# Side-chain changes in a minibinder against a bacterial cupin

The site on this bacterial quercetin dioxygenase-like cupin family protein posed a problem of mixed chemistry. Its strands presented nonpolar and aromatic side chains among polar ones, while neighboring loops carried both positive and negative charges. A 74-residue helical minibinder had to accommodate all of them.

Target sequence: MTTISSIPRIMVAAMGALCILQAAPAASQVKHGVIPHAPLLKTLLPGTANVEVAVYETEYAPGAINPRHLHPAAVTFYVVSGTGVWQEEGKPAVTLRAGDSLYVPAGTIHSHWNPSATKPLRFLEFIVAEKGKGRSIPDPIKK

Starting binder: DAEALEFAKYIVDIFGTVWSEKEEKEALKKLLEMLKKGIPQSVFIKALTKAMQQGGKVSVNEFLQMIEDEAKKQ

Predicted structure:
């Protein structure tokens, strides 16, 4: 049971966690073993009409799989803890460990999962996108 | 059960450009049989990870063999 419109939350880069006036995550996909979060940060990019900068944090339980999907905007992934496997269509999968990052261009079909039987995977997603356009979309070829 | 079916469908989905629709249905059936026999999901994920790190171009039967080989290490 996979859902992948992941969910976002609040604020601190520096901590201000709470100001958080946290918006409840809009219509987020709930996936087996995936815990979507509200954005940690979301703001309009100065000097643009409608471009947002967002940071989300997501947690995958052991063995959780996000099947093939794409984002209309590029996403940079950063692993906070645990280990994850990312596979872009047509390429060998790569393993990311805490401290590793990966850039996935807009429109790239990919999948990723937590290969551990015992440890959670936590990672950040950094997205710069036109307002409302940063969410994941299931693979249109297989839908 | 519904959890096993979803897990097997996700595995097959990841091979989505490698296998034909017919091969996907065959794989789904066989993965469910293996799950029913009690092979742990962690074994499937280890096999999946290895297959995809090697480029993911494996036949259904090759992938099933990778699962069996991984299960023997348990």
């Amino acid at each position: 049971m996979t859902t992948i419109s992941s969910i976002p939350r609040i604020m601190v880069a520096a901590m201000g966690a709470l100001c958080i006036l946290q918006a409840a995550p809009a219509a987020s996909q709930v996936k087996h073993g995936v815990i979507p979060h509200a954005p940690l940060l979301k703001t309009l990019l100065p000097g643009t009409a409608n471009v947002e900068v967002a940071v989300y944090e997501t947690e995958y339980a052991p063995g959780a799989i996000n099947p093939r999907h794409l984002h209309p905007a590029a996403v940079t992934f950063y692993v906070v803890s645990g280990t994850g496997v990312w596979q872009e269509e047509g390429k060998p999968a790569v393993t990311l460990r805490a401290g590793d990052s990966l850039y996935v261009p807009a429109g790239t079909i990919h999948s990723h999962w937590n290969p551990s039987a015992t440890k959670p995977l936590r990672f950040l997603e950094f997205i710069v996108a036109e307002k409302g356009k940063g969410r994941s979309i299931p693979d249109p070829i297989k839908k | 059960d519904a959890e096993a079916l979803e897990f097997a469908k996700y595995i097959v989905d990841i091979f989505g450009t490698v296998w034909s629709e017919k091969e996907e249905k065959e794989a789904l059936k066989k993965l469910l049989e293996m799950l029913k026999k009690g092979i742990p999901q962690s074994v499937f994920i280890k096999a999946l990870t290895k297959a995809m790190q090697q480029g993911g171009k494996v036949s259904v039967n090759e992938f099933l063999q990778m699962i069996e080989d991984e299960a023997k290490k348990q």

All structures were computed, and each effect on binding was judged from a model's assessment of the predicted interface, without experimental measurement. Each candidate was made from, and compared with, the best design so far, called the incumbent. Changes always refer to binder residues.

## The surface around target Trp113

The first candidate combined Ile14Glu in helix 1 with Gln53Trp in helix 3, and predicted binding was much weaker. Ile14 had rested against target Ser111 and Trp113, while Gln53 had hydrogen-bonded to target Thr95. The candidate could not be placed reliably. A charge on a nonpolar contact and bulk at a polar one were both plausible, but inseparable, causes.

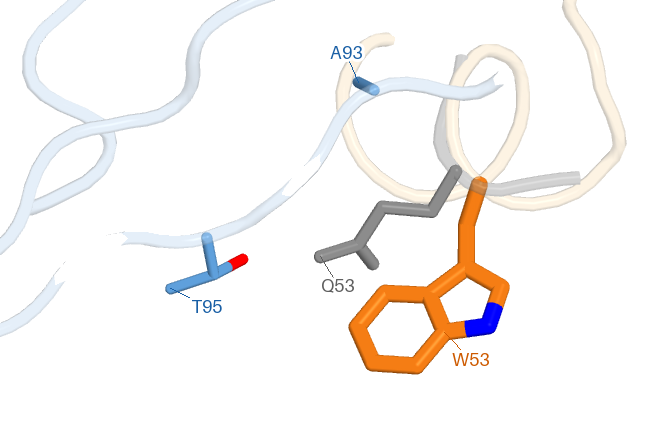
Gln53Trp laid onto the earlier pose near target Ala93 and Thr95, with the old side chain gray, the new one orange and target residues blue. Each close-up shows one of several predicted models, with close polar atoms joined by dashes; the text counts only contacts that most of the models share.

Leu48Tyr, in helix 3, was predicted to diminish binding sharply. Leucine had lain against target Trp113, and with tyrosine no dependable arrangement emerged. The longer, rigid, hydroxyl-bearing side chain may have fitted poorly beside the indole ring.

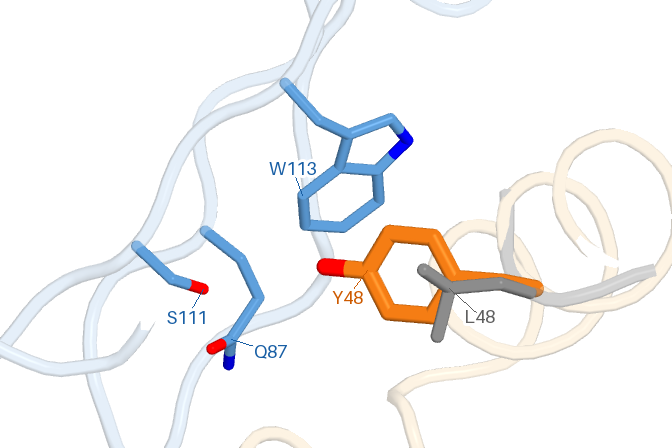
Leu48Tyr laid onto the earlier pose, with target Gln87, Ser111 and Trp113.

With Thr49Trp and Met52Tyr together, also in helix 3, predicted affinity fell steeply. Thr49 had hydrogen-bonded to target Trp113. Met52 had contacted target Gln87 and Trp113 and formed a backbone-to-backbone hydrogen bond with target Ala93. The binding geometry became uncertain, perhaps because the added rings crowded this surface.

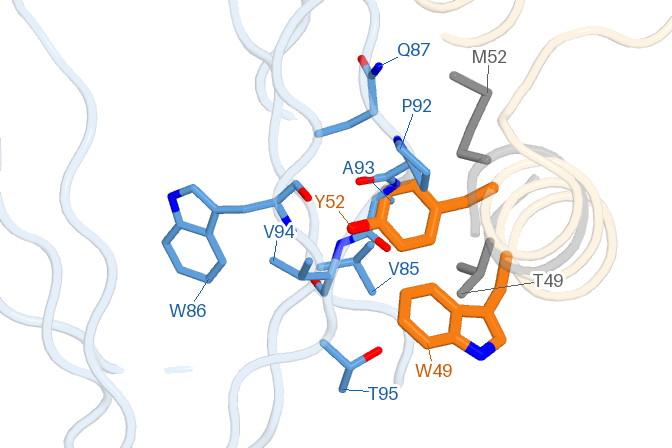
Thr49Trp and Met52Tyr laid onto the earlier pose, near target Val85, Gln87, Ala93 and Thr95.

## The polar loops and the adjoining strands

Asp13Asn in helix 1, paired with Thr17Asn in the following loop, was predicted to boost binding. Like aspartate, Asn13 touched target Pro67 and Arg68 and hydrogen-bonded to the Arg68 backbone. Threonine had merely rested on target Glu89, whereas Asn17 also hydrogen-bonded to it and reached Arg68, in a shifted pose. Neutral amides may have suited this patch of mixed charge, although neither change was tested alone. Both were carried forward.

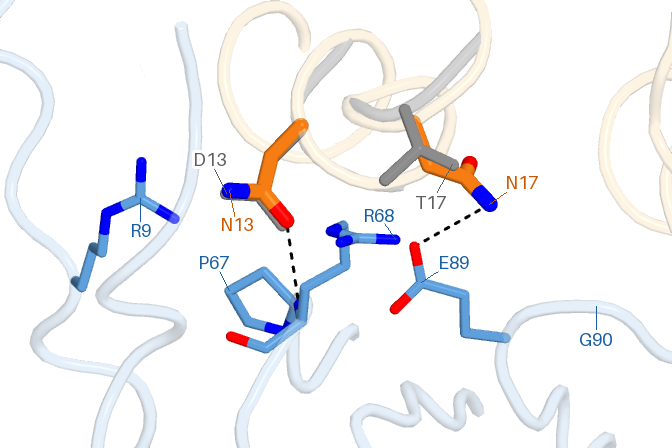
Asp13Asn and Thr17Asn near target Pro67, Arg68 and Glu89, with the old binder laid onto the new pose.

The candidate carrying Asn13Asp and, in helix 2, Glu24Met was expected to be a weaker binder. The pose moved, and Asp13 kept the backbone hydrogen bond but no longer packed against target Arg68. Uncharged Met24 gave up the salt bridge from Glu24 to target Lys142 and found no stable partner. Either loss could have contributed.

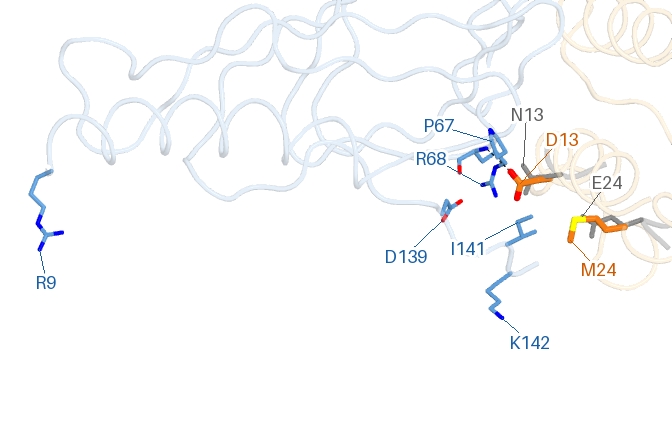
Asn13Asp and Glu24Met, with target Pro67, Arg68 and Lys142.

Met52Ile made predicted binding far weaker. Methionine had spanned target Gln87 and Trp113, its backbone bonded to target Ala93, but the isoleucine candidate had no trustworthy placement. Together with the earlier tyrosine pairing, this suggested a need for a slender, flexible side chain.

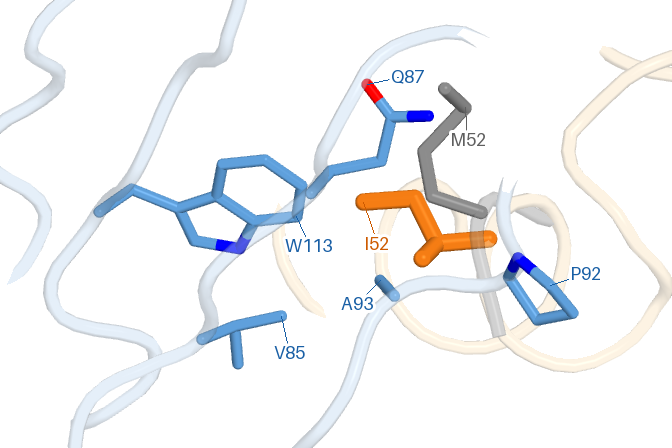
Met52Ile laid onto the earlier pose, with target Gln87, Ala93 and Trp113.

For Glu24Met alone, predicted affinity fell markedly. The change removed the charge that had paired with target Lys142, and the complex could not be modelled with confidence. That pointed to a role for the glutamate, but left unexplained why the loss had been milder alongside Asn13Asp.

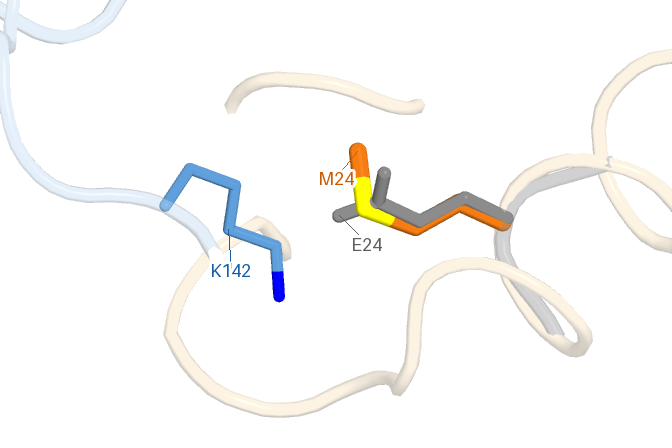
Glu24Met laid onto the earlier pose beside target Lys142.

Glu6Met in helix 1 and Ile45Gly in helix 3 were jointly predicted to diminish binding. Position 6 had no persistent target contact before or after. Ile45 had covered target Ile65 and Pro115, whereas glycine offered only a backbone hydrogen bond to target Trp113. In the shifted pose, binder Ser42 met target Ala117 and binder Asn17 stopped packing on target Glu89. Lost nonpolar coverage was a likely cause, though it was not isolated.

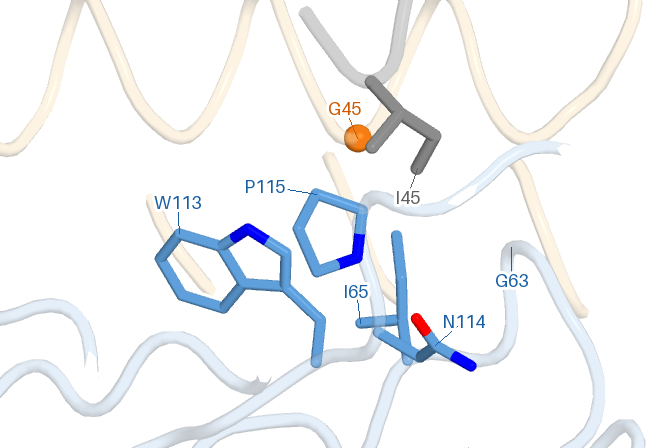
Ile45Gly, with target Ile65, Trp113 and Pro115.

Predicted affinity rose with Ile14Val. Isoleucine had touched target Ser111 and Trp113, and valine, one carbon smaller, retained only Trp113. The binder repositioned, bringing its Tyr10 against target Lys31 while its Asn17 left target Arg68 and Glu89. The contacts did not readily explain the gain, though a smaller nonpolar group may have let the helix settle better. Val14 joined the incumbent.

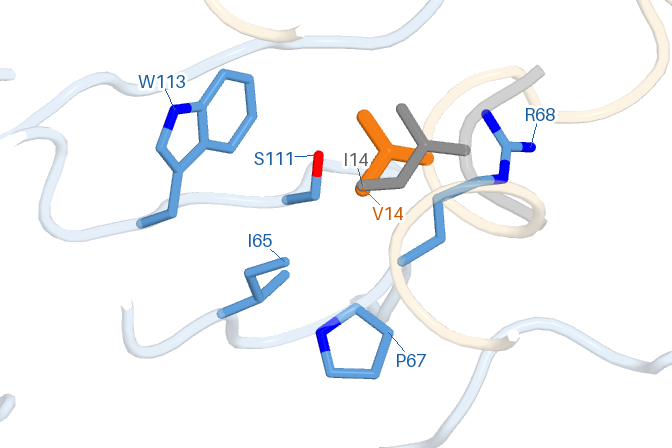
Ile14Val, with target Pro67, Ser111 and Trp113.

## The acidic residues of helix 2

Glu24His was predicted to weaken binding greatly. In the incumbent's new pose, Glu24 no longer had a lasting target contact, and histidine made none either. Direct contacts therefore gave no explanation, although the negative charge may have mattered at longer range.

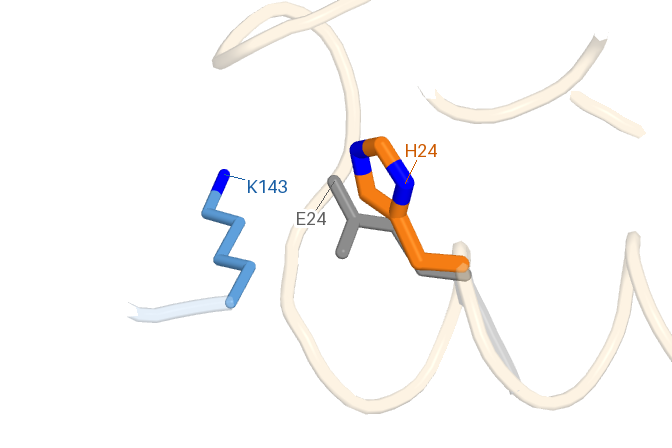
Glu24His with target Lys143, the old binder laid onto the new pose.

Combining Glu21Lys with Glu24Lys gave a candidate expected to be a far weaker binder. Neither glutamate had touched the target consistently, yet the double charge reversal left no credible pose. Repulsion from the target's C-terminal lysines was one possible reason.

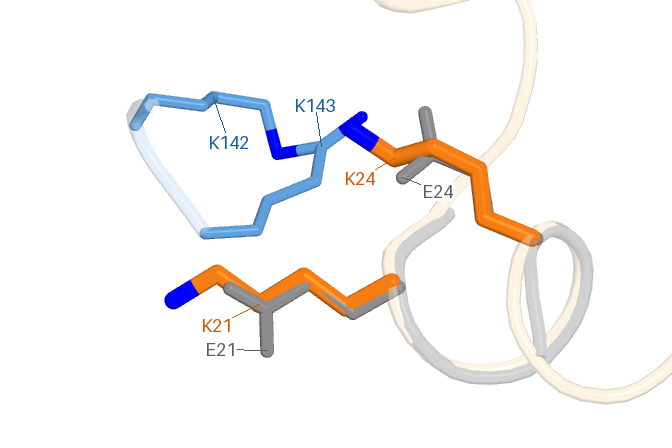
Glu21Lys and Glu24Lys laid onto the earlier pose, with target Lys142 and Lys143.

## Helix 1 and the patch at target Ile65 and Pro67

Tyr10Ser left predicted binding essentially unchanged. Tyrosine had contacted target Lys31, Ile65 and Pro67, and serine kept Ile65 and Pro67, while binder Ile11 lost touch with target Ile65. The aromatic ring thus appeared dispensable. The incumbent was retained.

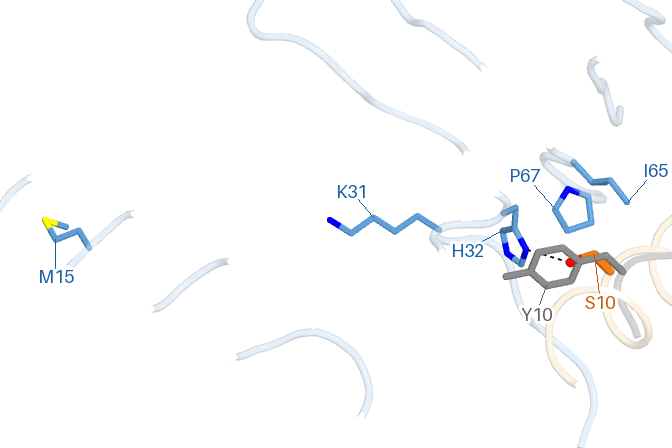
Tyr10Ser, with target Lys31, Ile65 and Pro67.

With Tyr10Lys, predicted binding was stronger. Lysine also kept target Ile65 and Pro67, and the same Lys31 and Ile11 contacts disappeared. Here, however, binder Val14 gained target Pro67 and Ser111, and binder Asn17 returned to target Glu89. No salt bridge appeared, so the benefit may have come from a long, flexible chain that let its neighbors pack better. This candidate became the incumbent.

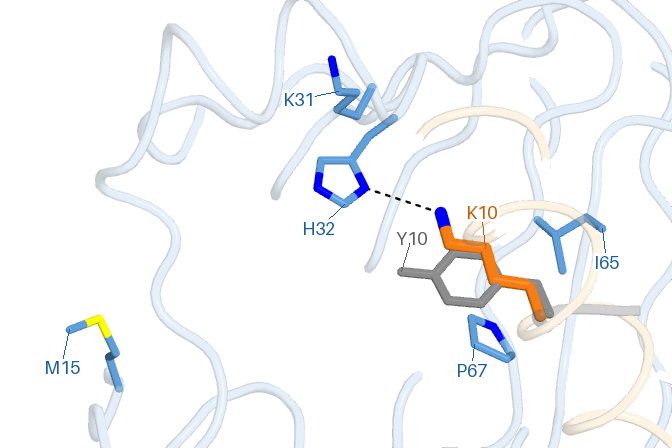
Tyr10Lys, with target Lys31, Ile65 and Pro67.

Predicted affinity dropped substantially when Asn13Tyr was paired with the loop change Gly16Gln. Tyr13 touched target Pro67, Arg68 and Ile141, but its hydrogen bond went to the backbone of target Asp139 instead of Arg68. Gln16 also bonded to Asp139, and the backbone bond from position 16 moved from target Lys142 to Lys143. Binder Asn17 traded packing on target Glu89 for a hydrogen bond and reached Arg68. The new contacts evidently did not compensate, perhaps for the lost Arg68 bond or glycine's conformational freedom.

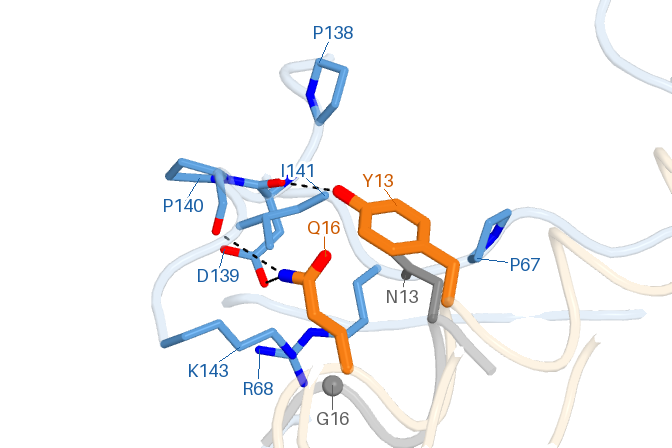
Asn13Tyr and Gly16Gln, with target Pro67, Arg68, Asp139, Ile141 and Lys143.

Asn13Gln was predicted to diminish binding. Glutamine still touched target Pro67 but lacked asparagine's hydrogen bond to the target Arg68 backbone. The extra methylene probably carried the amide out of position.

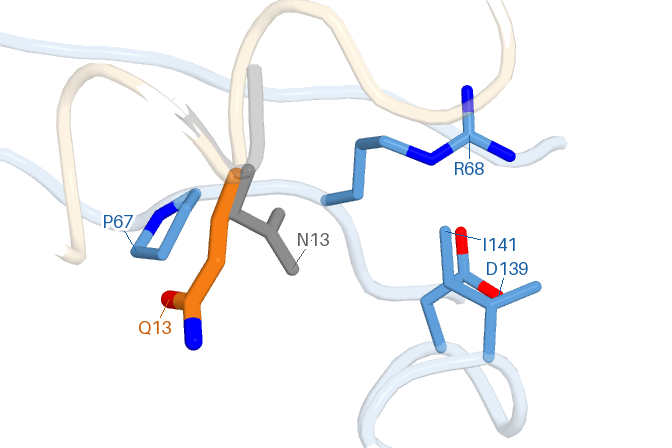
Asn13Gln, with target Pro67 and Arg68.

Val14Thr yielded weaker predicted binding. Valine had sat against target Pro67 and Ser111, while threonine only grazed target Ile65, Arg68, Gln87 and Ser111. Binder Asn17 left target Glu89, although binder Lys10 and Ile11 gained interactions with target Ile65 and binder Glu24 again paired with target Lys142. Because threonine and valine have similar shapes, the result suggested a preference for a nonpolar group.

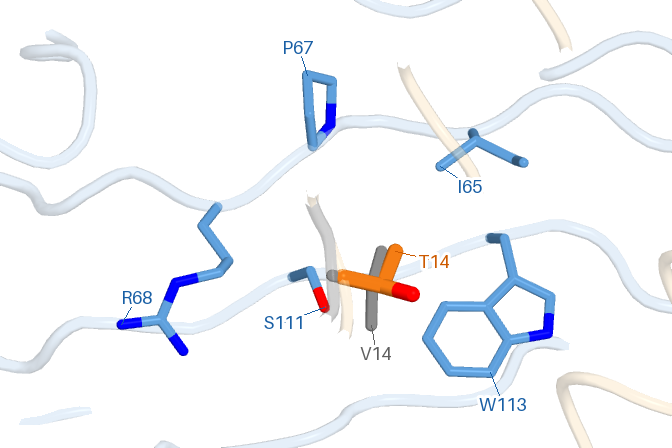
Val14Thr, with target Ile65, Pro67, Arg68 and Ser111.

The Asn13Ser candidate was expected to be a weaker binder. Serine kept target Pro67 but lost the bond to the target Arg68 backbone, probably because it was too short. In the altered pose, binder Asn17 hydrogen-bonded to Arg68 and binder Gln53 touched target Ala93, apparently without making up the loss.

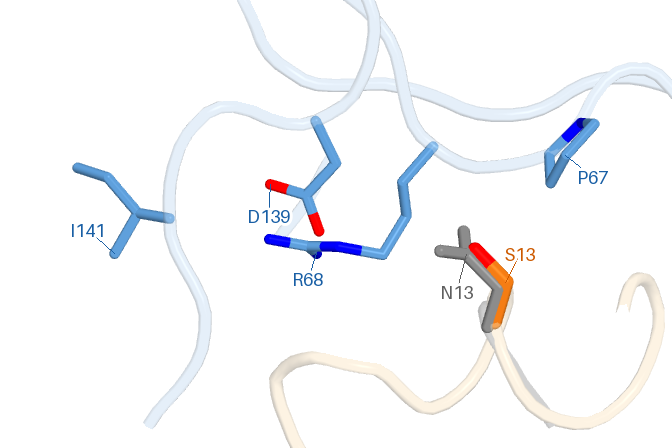
Asn13Ser, with target Pro67 and Arg68.

Phe7Glu in helix 1, together with Leu48His in helix 3, lowered predicted affinity by a wide margin. Phe7 had lain on target Ile65, but glutamate only brushed it and target Gly63. His48, like leucine, contacted target Trp113. Binder Val14 lost target Pro67 and binder Asn17 lost target Glu89, despite gains from binder Glu24 to target Lys142 and from binder Gln53 to target Ala93. Both changes put polar groups on nonpolar contacts, so either could have been responsible.

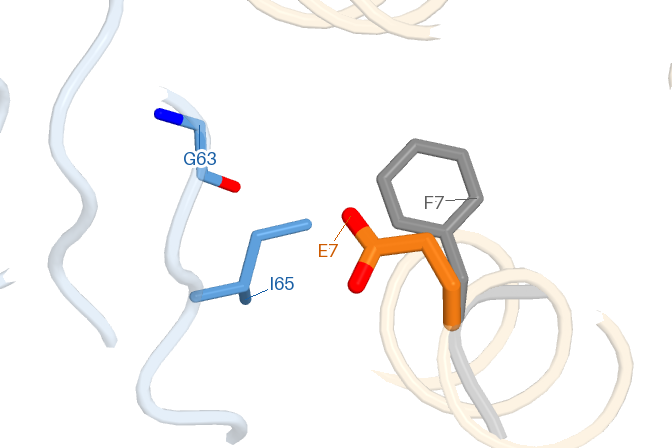
Phe7Glu, with target Gly63 and Ile65.

## The interface as a whole

The best design carried Tyr10Lys, Asp13Asn, Ile14Val and Thr17Asn. Its interface was modelled with confidence, and its predicted binding was far stronger than that of the starting binder.

Final binder: DAEALEFAKKIVNVFGNVWSEKEEKEALKKLLEMLKKGIPQSVFIKALTKAMQQGGKVSVNEFLQMIEDEAKKQ

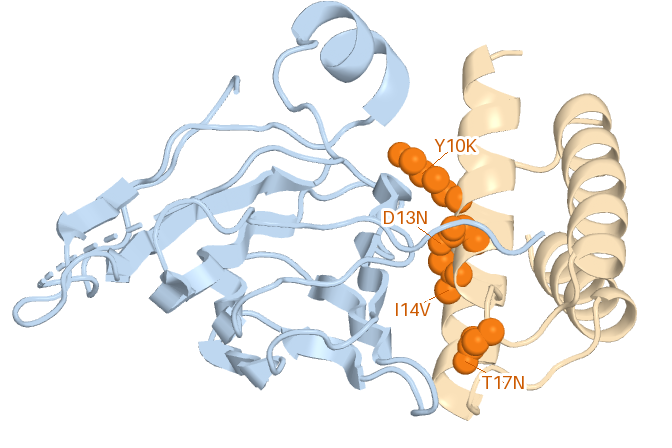
The final complex, with the target pale blue, the binder pale orange and side chains differing from the start shown as orange spheres.

The predictions favored keeping the binder's nonpolar core contacts: Phe7 and Ile45 on target Ile65, and Leu48 and flexible Met52 on target Trp113. Beside them, binder Thr49 and Gln53 hydrogen-bonded to target Trp113 and Thr95. Several of these positions were changed only in pairs, leaving their individual importance uncertain.

Near target Pro67, the predictions favored lysine at binder position 10, a small nonpolar valine at 14, and an asparagine-length side chain at 13 to reach the target Arg68 backbone. They also favored designs with binder Gly16 and Asn17 beside target Lys142 and Glu89, and with Glu24 retained even when it made no direct contact. They disfavored new aromatic bulk or branching around target Trp113, polar or missing side chains at the nonpolar contacts, and loss of negative charge from helix 2.